Phosphopantetheine-binding proteins are small, acidic helical carriers, and the one from Alteromonadaceae studied here poses a mixed chemical problem. The site in question has a modest hydrophobic patch, built from Val40, Ala43, Leu46 and Met47, set among acidic residues such as Asp16, Asp38, Glu48, Glu50 and Glu63. Polar groups lie between them, including Ser39, Thr44 and the exposed backbone near Gly15 and Gly62. A binder must cover the greasy surface while also satisfying its polar surroundings. The binder is a nanobody, whose three variable loops (CDR1, CDR2 and CDR3) face the target.

The structures are models, and whether each change strengthens or weakens binding is likewise a computed prediction that no measurement has confirmed.

The target sequence, which may be one domain of a longer protein, is: MERQKTFERLVQALGDAMNLPDVEISENTKLVDDLEADSVDFATILMELEEVFEIEIPDNTGEKISDATLGQITDFILKLKHEA

The starting nanobody, the first template, is: QVQLQESGGGLVQAGGSLRLSCAASGSISGYLLTGWYRQAPGKEREFVAGINKFGMIMYADSVKGRFTISRDNDTVYLQMNSLKPEDTAVYYCAAIRNVPGSLRDHEYYWGQGTQVTVSS

Backbone model:
């Protein structure tokens, strides 16, 4: 339940931060490859996630999640929330 | 508002290296993206390399494996190796942030540019 709600909040935040292509969005969707996010989009999304989930995203996170799926990003968010 | 000053440009033979620096007048740690764009004569300004607030590094396909961006406090560097004549351009340091109150609107801050010329 927490994970599914976190994923749904992530998808909502993506739509708020960028123009989403007209494609089906799932846990297997890749943020960069499938949603065509550029570096400004990616930074905007991460800033939105910090606000929405009340977390602090580490400075070098981009290397870890640049190829990530939305499911992997969801798991990353949950990890940060529980470590805070 | 941040002010950006590039340095390190010049003339170099093909296969050579240059290191560009961009000094900021204030903190750039809170900006969405800091990085480098370039503009060749008669062409549109194009993205070269950037590092965002969260440490994600992105490169244009044309420079991957040859250029390395890094940041140390409020200075951004671009190490350019294996330079080619087609890399000849004015290189601009850029800093990008959200327009206050908007997620999608962005403000771009540019340096004056530094000329890089690669001779064959």
């Amino acid at each position: 339940m927490e994970r599914q709600k976190t994923f749904e909040r992530l998808v909502q935040a993506l739509g708020d931060a960028m123009n989403l292509p007209d494609v089906e969005i799932s846990e297997n969707t890749k943020l960069v490859d499938d949603l065509e996010a550029d570096s400004v989009d990616f930074a905007t999304i991460l800033m939105e996630l910090e606000e929405v989930f009340e977390i602090e995203i580490p400075d070098n996170t981009g290397e870890k999640i640049s190829d990530a799926t939305l499911g992997q990003i969801t798991d990353f968010i949950l990890k940060l929330k529980h470590e805070a | 508002q941040v002010q950006l000053q590039e340095s390190g440009g010049g003339l170099v033979q093909a296969g050579g290296s240059l290191r560009l620096s961009c000094a900021a007048s204030g903190s750039i740690s809170g900006y969405l993206l800091t990085g480098w764009y370039r503009q060749a004569p008669g062409k549109e300004r194009e993205f070269v390399a950037g590092i965002n607030k969260f440490g994600m590094i992105m490169y244009a396909d044309s420079v991957k494996g040859r250029f390395t961006i890094s940041r140390d406090n409020d200075t951004v560097y671009l190490q350019m190796n294996s330079l080619k004549p087609e890399d000849t351009a004015v290189y601009y340091c850029a800093a990008i942030r959200n327009v206050p109150g908007s997620l999608r609107d962005h403000e771009y801050y540019w340096g004056q540019g530094t000329q890089v010329t690669v001779s064959s």

Residues are numbered sequentially along each chain. The starting nanobody has no reliable modelled placement on the target, so its contacts cannot be described.

The first candidate combines p.Leu33Gln in CDR1 with p.Met56Tyr in CDR2. What the old leucine and methionine touch is unknown. The p.Leu33Gln/p.Met56Tyr variant shows far better predicted binding and becomes the template. In its model, binder Gln33 hydrogen-bonds to target Ser39 and packs against Val40, while binder Tyr56 lies against Ser39, Phe42, Gly62 and Ser66. A plausible reason is that both new side chains pair polarity with enough bulk to suit this mixed surface, though their separate contributions are unknown.

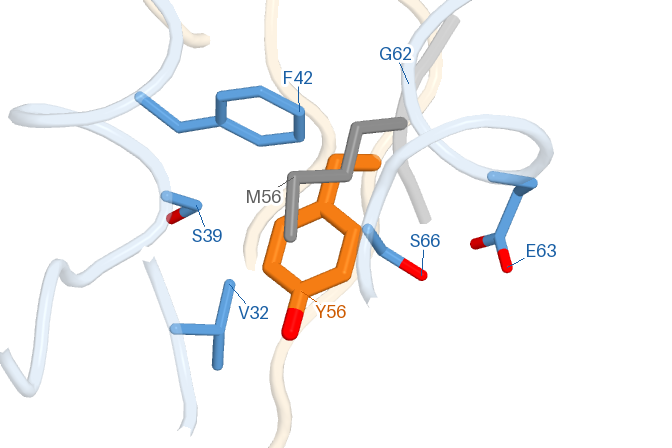
Close-up of p.Met56Tyr, with the old side chain in gray, the new one in orange and target residues, including Ser39, Phe42, Gly62 and Ser66, in blue. In every panel, a dashed line is a polar contact in that particular model; the text follows the consensus of the predictions, so the two can differ.

The next candidate carries p.Phe54Asn in CDR2 and p.Asn98His in CDR3. In the template, Phe54 packs against target Ala43, Leu46, Met47, Glu50 and Ile57, and its backbone hydrogen-bonds with the backbone of Thr61 and Gly62. Asn98 makes only marginal contact with Thr44. The double variant is predicted to associate far less readily than the template, which is kept. No dependable placement emerges for it, so its new contacts are unknown. The likelier cause is the swap of a large aromatic for a small polar side chain at a hydrophobic patch, but the pair is not separated.

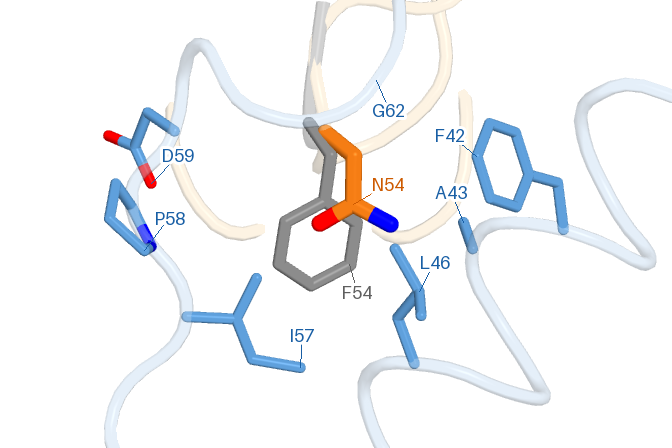
Close-up of p.Phe54Asn, laid onto the earlier design's pose, with target residues including Ala43, Leu46, Ile57 and Gly62.

Two neighboring CDR2 residues change together in p.Tyr56Trp and p.Ile57Trp. Tyr56 lies against target Ser39, Phe42, Gly62 and Ser66; Ile57 has only a slight contact with Glu63. This pair of changes is predicted to hurt binding, and the template stands. Trp56 keeps all the tyrosine's modelled contacts and adds Val32 and Asp38, while Trp57 packs against Glu63. The contact list therefore does not explain the loss; the added bulk of two tryptophans may carry a cost that it does not show.

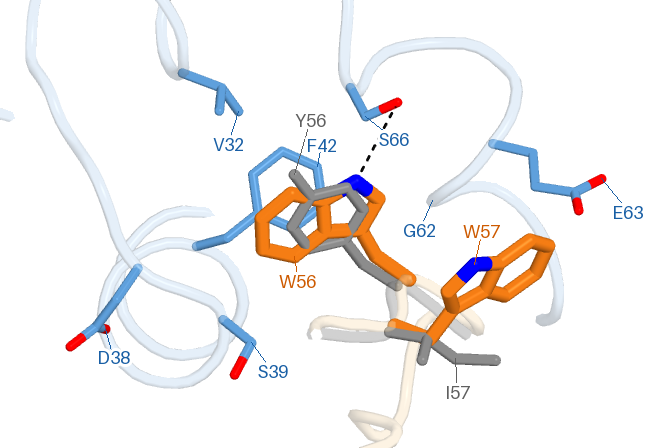
Close-up of p.Tyr56Trp and p.Ile57Trp, with target residues including Val32, Asp38, Phe42 and Glu63.

Another candidate pairs p.Asn52Ile with p.Lys53Arg, both in CDR2. The Asn52 side chain hydrogen-bonds to the backbone of target Ser39 and packs against Ser39 and Ala43; Lys53 packs against Met47. The p.Asn52Ile/p.Lys53Arg variant shows far poorer predicted binding, so the template remains. Its placement is too uncertain to yield contacts. Isoleucine cannot make the side-chain hydrogen bond that asparagine provides, which may account for much of the loss, since lysine and arginine share a positive charge.

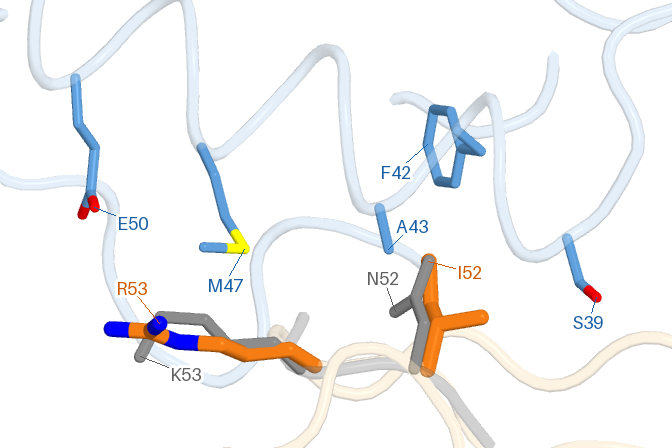
Close-up of p.Asn52Ile and p.Lys53Arg, with target residues including Ser39, Ala43 and Met47.

The following candidate has p.Phe54Leu and p.Gly55Ala in CDR2. Phe54 again starts from its packing against target Ala43, Leu46, Met47, Glu50 and Ile57 and its backbone pairing with Thr61 and Gly62. The Gly55 backbone hydrogen-bonds with that of Asp59. The variant is expected to associate far less readily than the template, which is unchanged. The model gives no trustworthy new contacts. Leucine is hydrophobic but smaller than phenylalanine and not aromatic, so it may fill the patch less completely; the effect of alanine cannot be told apart.

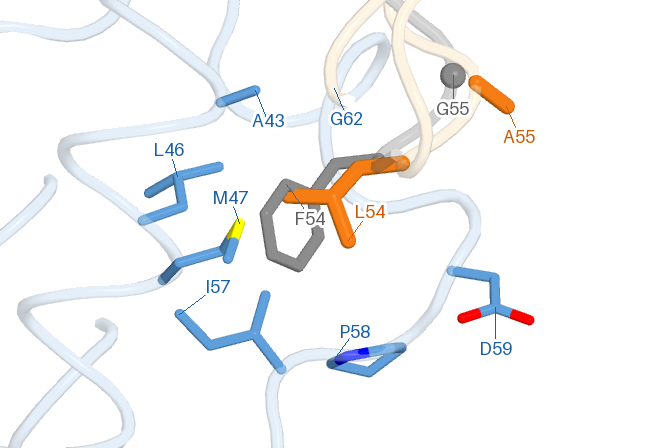
Close-up of p.Phe54Leu and p.Gly55Ala, with target residues including Leu46, Met47, Ile57 and Asp59.

Three changes come next: p.Gly55Leu and p.Ile57Arg in CDR2, and p.Leu103Val in CDR3. Gly55 makes its backbone hydrogen bond with target Asp59, Ile57 grazes Glu63, and Leu103 packs against Asp16, Ala17, Thr44 and Glu48. Together they are predicted to hurt binding, and the template is retained. Leu55 now packs against Asp59 and Asn60, and Arg57 forms a salt bridge with Glu63. Val103, however, keeps only Ala17, and the unchanged Phe54 loses Glu50. The smaller valine may leave part of the CDR3 contact unfilled, outweighing the new salt bridge.

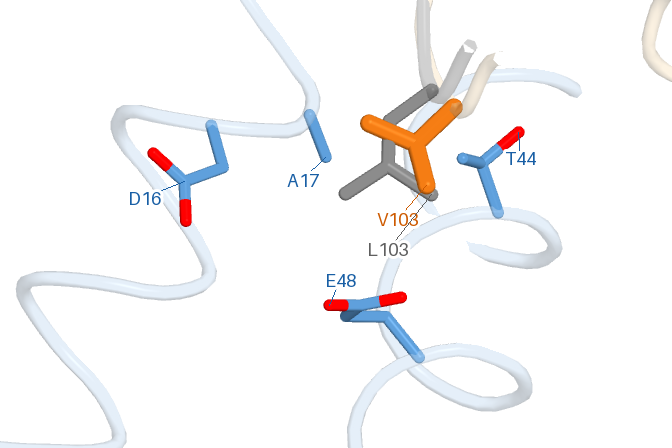
Close-up of p.Leu103Val, with target residues Asp16, Ala17, Thr44 and Glu48.

A candidate with p.Gln33Glu in CDR1 and p.Asn98Pro in CDR3 tests two quite different sites. Gln33 hydrogen-bonds to target Ser39 and packs against Val40, whereas Asn98 has its marginal contact with Thr44. The p.Gln33Glu/p.Asn98Pro variant shows essentially unchanged predicted binding; the template is not replaced. Glu33 keeps both modelled contacts of the glutamine, and Pro98 has no lasting contact with the target. Glutamate is similar in size to glutamine and can still hydrogen-bond, which fits the small net effect.

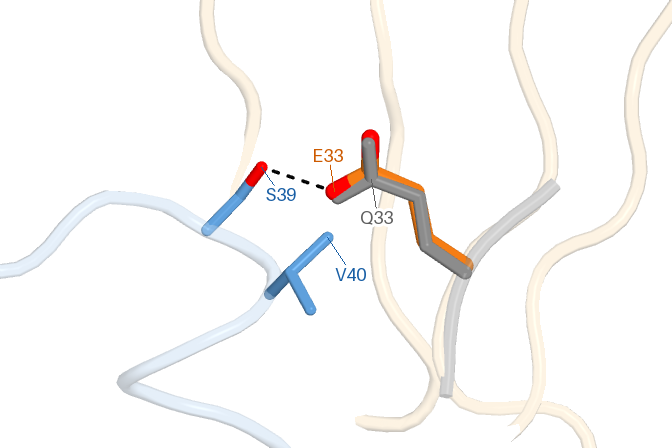
Close-up of p.Gln33Glu, with target residues Ser39 and Val40.

Position 33 changes again in p.Gln33Tyr, joined by p.Arg104Ala in CDR3. Gln33 contacts target Ser39 and Val40 as before. The Arg104 side chain hydrogen-bonds to the backbone of Gly15, Asp16 and Met18, hydrogen-bonds to Asn19 and packs against Ala17. The double variant is predicted to associate far less readily than the template, which carries on. No settled placement is available. Alanine can replace none of arginine's side-chain hydrogen bonds, a likely source of loss, although the tyrosine may contribute too.

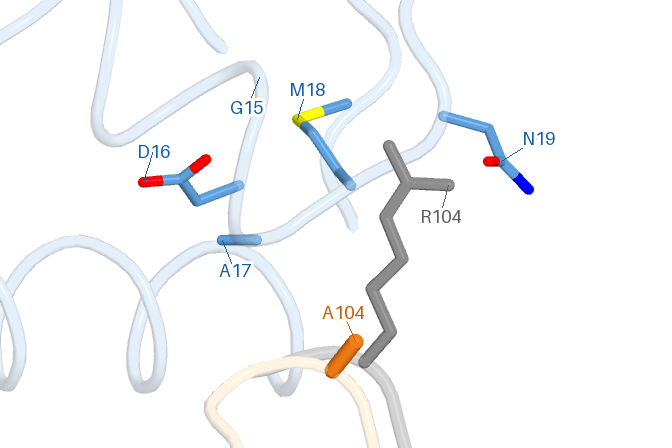
Close-up of p.Arg104Ala, with target residues Gly15, Asp16, Ala17, Met18 and Asn19.

The next candidate makes three changes: p.Asn52Trp and p.Phe54Gln in CDR2, with p.Asn98Glu in CDR3. They replace the Asn52 hydrogen bond to the Ser39 backbone and its packing on Ser39 and Ala43, the broad Phe54 contact with the target's hydrophobic patch, and the faint touch of Asn98 on Thr44. The combination is predicted to hurt binding severely, leaving the template in place. Its contacts cannot be assigned with confidence. Polar glutamine is a poor match for a hydrophobic patch, and tryptophan is much larger than asparagine; either could matter.

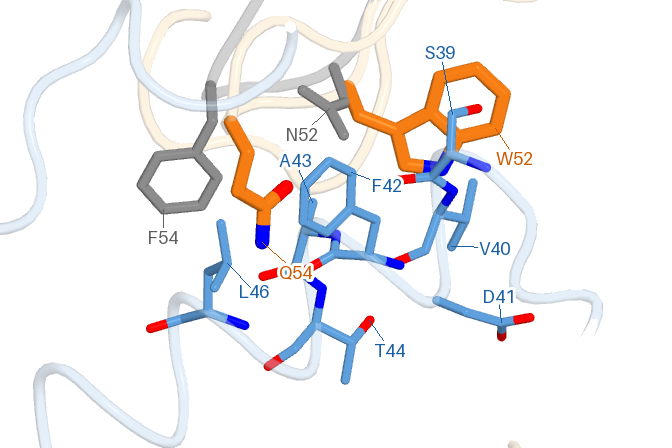
Close-up of p.Phe54Gln and p.Asn52Trp, laid onto the earlier design's pose, with target residues including Ser39, Ala43 and Leu46.

In p.Asn52Met and p.Leu103Gln, one change falls in CDR2 and the other in CDR3. Asn52 holds the Ser39 backbone and packs against Ser39 and Ala43; Leu103 packs against target Asp16, Ala17, Thr44 and Glu48. The p.Asn52Met/p.Leu103Gln variant shows far poorer predicted binding, and the template does not change. The model is too unsure to show what replaces these contacts. Polarity is exchanged in both directions, with a hydrophobic side chain where asparagine hydrogen-bonds and a polar one where leucine packs, which may explain the loss.

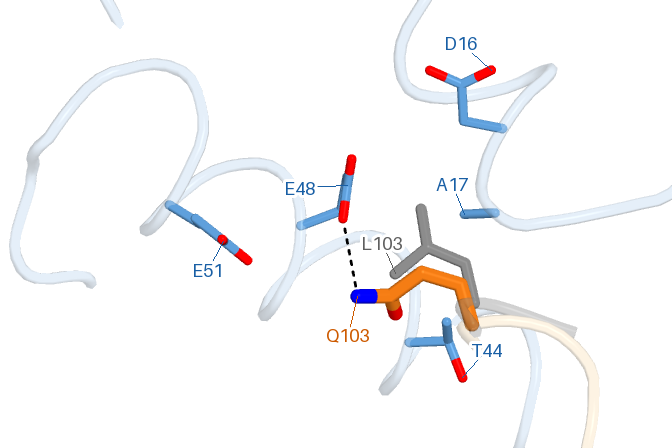
Close-up of p.Leu103Gln, with target residues including Asp16, Ala17, Thr44 and Glu48.

A further triple candidate contains p.Leu32Tyr in CDR1, p.Tyr56Ala in CDR2 and p.Arg104Tyr in CDR3. Leu32 packs against target Ala43 and Thr44, Tyr56 covers Ser39, Phe42, Gly62 and Ser66, and Arg104 makes its hydrogen bonds around Gly15 to Asn19. The variant is expected to associate far less readily than the template, which stays. There is no reliable picture of the new side chains. Alanine removes nearly all the bulk of Tyr56, and tyrosine lacks arginine's positive charge, so losses at both sites are plausible.

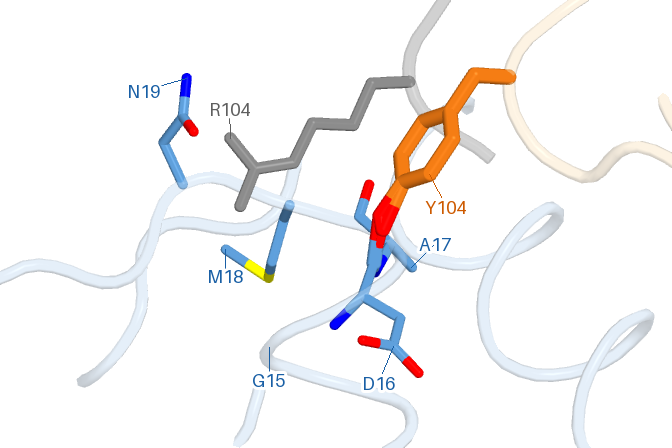
Close-up of p.Arg104Tyr, with target residues Gly15, Asp16, Ala17, Met18 and Asn19.

CDR2 alone is altered in p.Asn52Thr and p.Tyr56Met. Asn52 contributes its hydrogen bond to the Ser39 backbone plus packing on Ser39 and Ala43, and Tyr56 packs against target Ser39, Phe42, Gly62 and Ser66. This pair is predicted to hurt binding greatly, so the template persists. Thr52 retains the packing but not the hydrogen bond. Met56 retains Ser39 and Phe42 but not Gly62 or Ser66, and the unchanged binder Met58 loses Asp38. The combined loss of polar and aromatic contact offers a reasonable explanation.

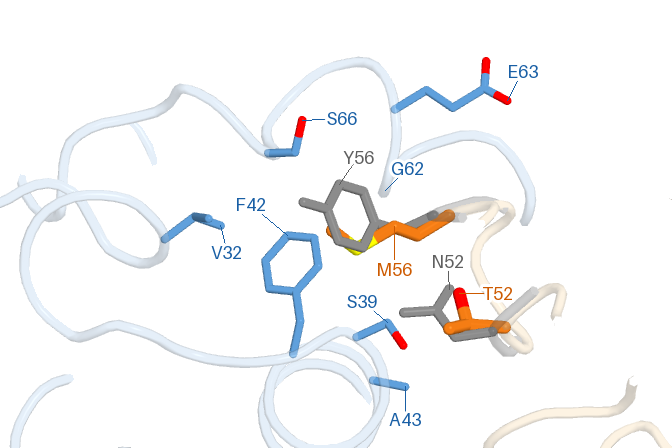
Close-up of p.Tyr56Met and p.Asn52Thr, with target residues including Ser39, Phe42, Ala43, Gly62 and Ser66.

The same threonine appears in a candidate with p.Gln33Asp in CDR1, p.Asn52Thr in CDR2 and p.Tyr56Leu in CDR2. The residues replaced are Gln33, on target Ser39 and Val40; Asn52, on Ser39 and Ala43; and Tyr56, on Ser39, Phe42, Gly62 and Ser66. The triple variant shows far poorer predicted binding than the template, which is kept. Its new contacts are unresolved. Aspartate is shorter than glutamine, and leucine lacks tyrosine's aromatic ring and hydroxyl, so contact around Ser39 may weaken at several points.

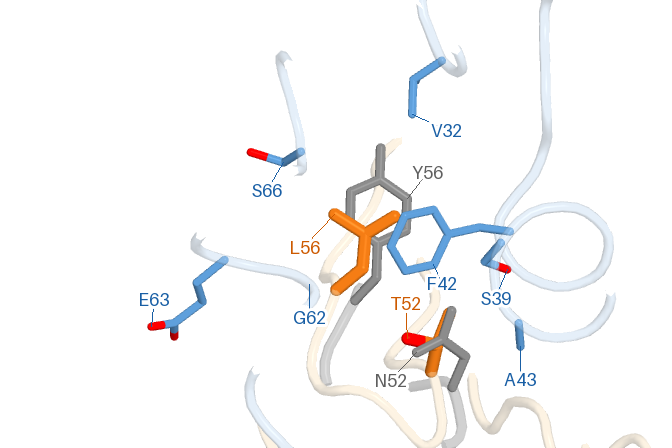
Close-up of p.Tyr56Leu and p.Asn52Thr, with target residues including Ser39, Phe42, Ala43 and Gly62.

One change falls in each loop with p.Leu32Arg, p.Gly55Gln and p.Leu103Phe. Leu32 packs against target Ala43 and Thr44, the Gly55 backbone pairs with that of Asp59, and Leu103 sits against Asp16, Ala17, Thr44 and Glu48. The variant is predicted to associate far less readily than the template, which is again carried forward. No firm contacts can be given. A charged arginine suits the small hydrophobic contact at Ala43 poorly, which may be part of the cause.

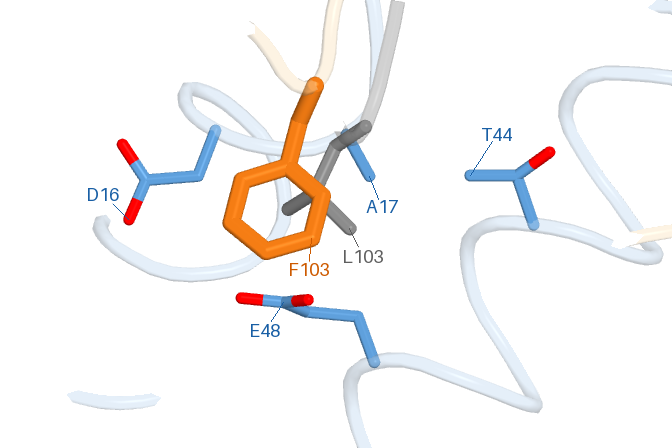
Close-up of p.Leu103Phe in the candidate with p.Leu32Arg and p.Gly55Gln, with target residues Asp16, Ala17, Thr44 and Glu48.

The phenylalanine recurs alongside p.Gln33Arg in CDR1, giving p.Gln33Arg/p.Leu103Phe. Gln33 contributes its contacts with target Ser39 and Val40, and Leu103 its packing on Asp16, Ala17, Thr44 and Glu48. The combination is predicted to hurt binding strongly, and the template is untouched. The modelled placement is again unreliable. Phenylalanine is larger than leucine and may not fit the same space, but the arginine, which brings charge to position 33, could equally be responsible.

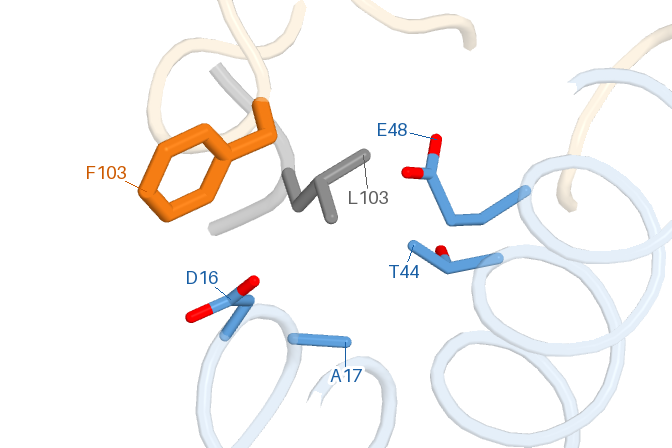
Close-up of p.Leu103Phe in the candidate with p.Gln33Arg, laid onto the earlier design's pose, with target residues Asp16, Ala17, Thr44 and Glu48.

Another candidate joins p.Leu32Val in CDR1, p.Gly55Phe in CDR2 and p.Asn98Ser in CDR3. Leu32 packs against target Ala43 and Thr44, Gly55 makes its backbone hydrogen bond with Asp59, and Asn98 barely meets Thr44. The triple variant shows better predicted binding and becomes the new template. Val32 keeps its two contacts and adds Met47; Phe55 packs against Asp59, though the backbone hydrogen bond is gone; Ser98 remains marginal. The unchanged binder His106 gains a hydrogen bond to Thr44. Additional packing may outweigh the lost hydrogen bond, but no single change can take the credit.

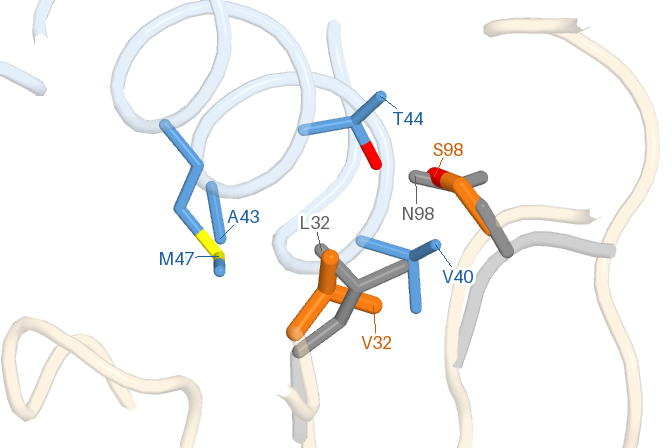
Close-up of p.Leu32Val and p.Asn98Ser, with target residues Val40, Ala43, Thr44 and Met47.

This last template is the best design overall, predicted to bind far better than the starting nanobody, with moderate confidence in its modelled interface. It differs from the start by p.Leu32Val, p.Leu33Gln, p.Gly55Phe, p.Met56Tyr and p.Asn98Ser. Its sequence is: QVQLQESGGGLVQAGGSLRLSCAASGSISGYVQTGWYRQAPGKEREFVAGINKFFYIMYADSVKGRFTISRDNDTVYLQMNSLKPEDTAVYYCAAIRSVPGSLRDHEYYWGQGTQVTVSS

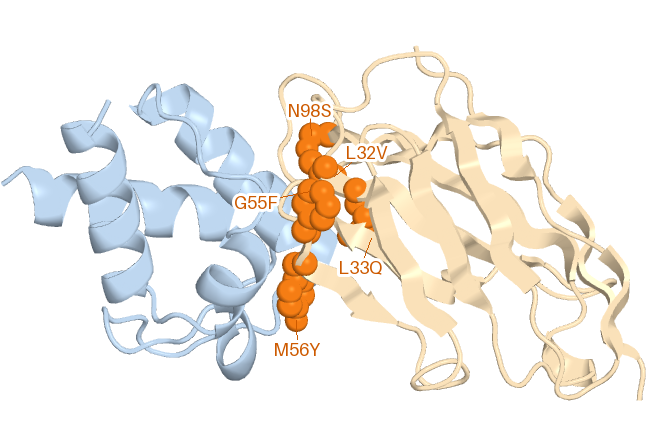
The whole final complex, with the target in pale blue, the binder in pale orange and the side chains that differ from the start as orange spheres.

Taken together, the predictions favor a binder that fills the target's hydrophobic patch and satisfies the polar groups around it. Every candidate combines changes, so these lessons about single positions remain provisional. At the center, position 54 appears to want phenylalanine, over Ala43, Leu46 and Met47; the candidates with asparagine, leucine or glutamine there all fare far worse. Position 56 favors tyrosine against Ser39, Phe42, Gly62 and Ser66, and larger or smaller replacements are best avoided. Position 32 suits a compact aliphatic residue, with valine in the best design.

Around Ser39, position 52 favors asparagine for its side-chain hydrogen bond to the backbone, and threonine's packing alone does not appear sufficient. Position 33 favors glutamine, with glutamate a tolerated alternative in the one pair tested. In CDR3, leucine at 103 seems well sized for the surface between Ala17 and Glu48, and arginine at 104 is worth keeping for its hydrogen bonds around Gly15 to Asn19. Position 55 accepts phenylalanine in the best combination, so its backbone hydrogen bond does not look essential, yet other replacements accompany losses. Position 98 makes little contact and offers no clear rule. Above all, the predictions advise against trading a well-matched contact for mere bulk or an extra charge: neither the tryptophan pair nor the new salt bridge to Glu63 brings a predicted gain.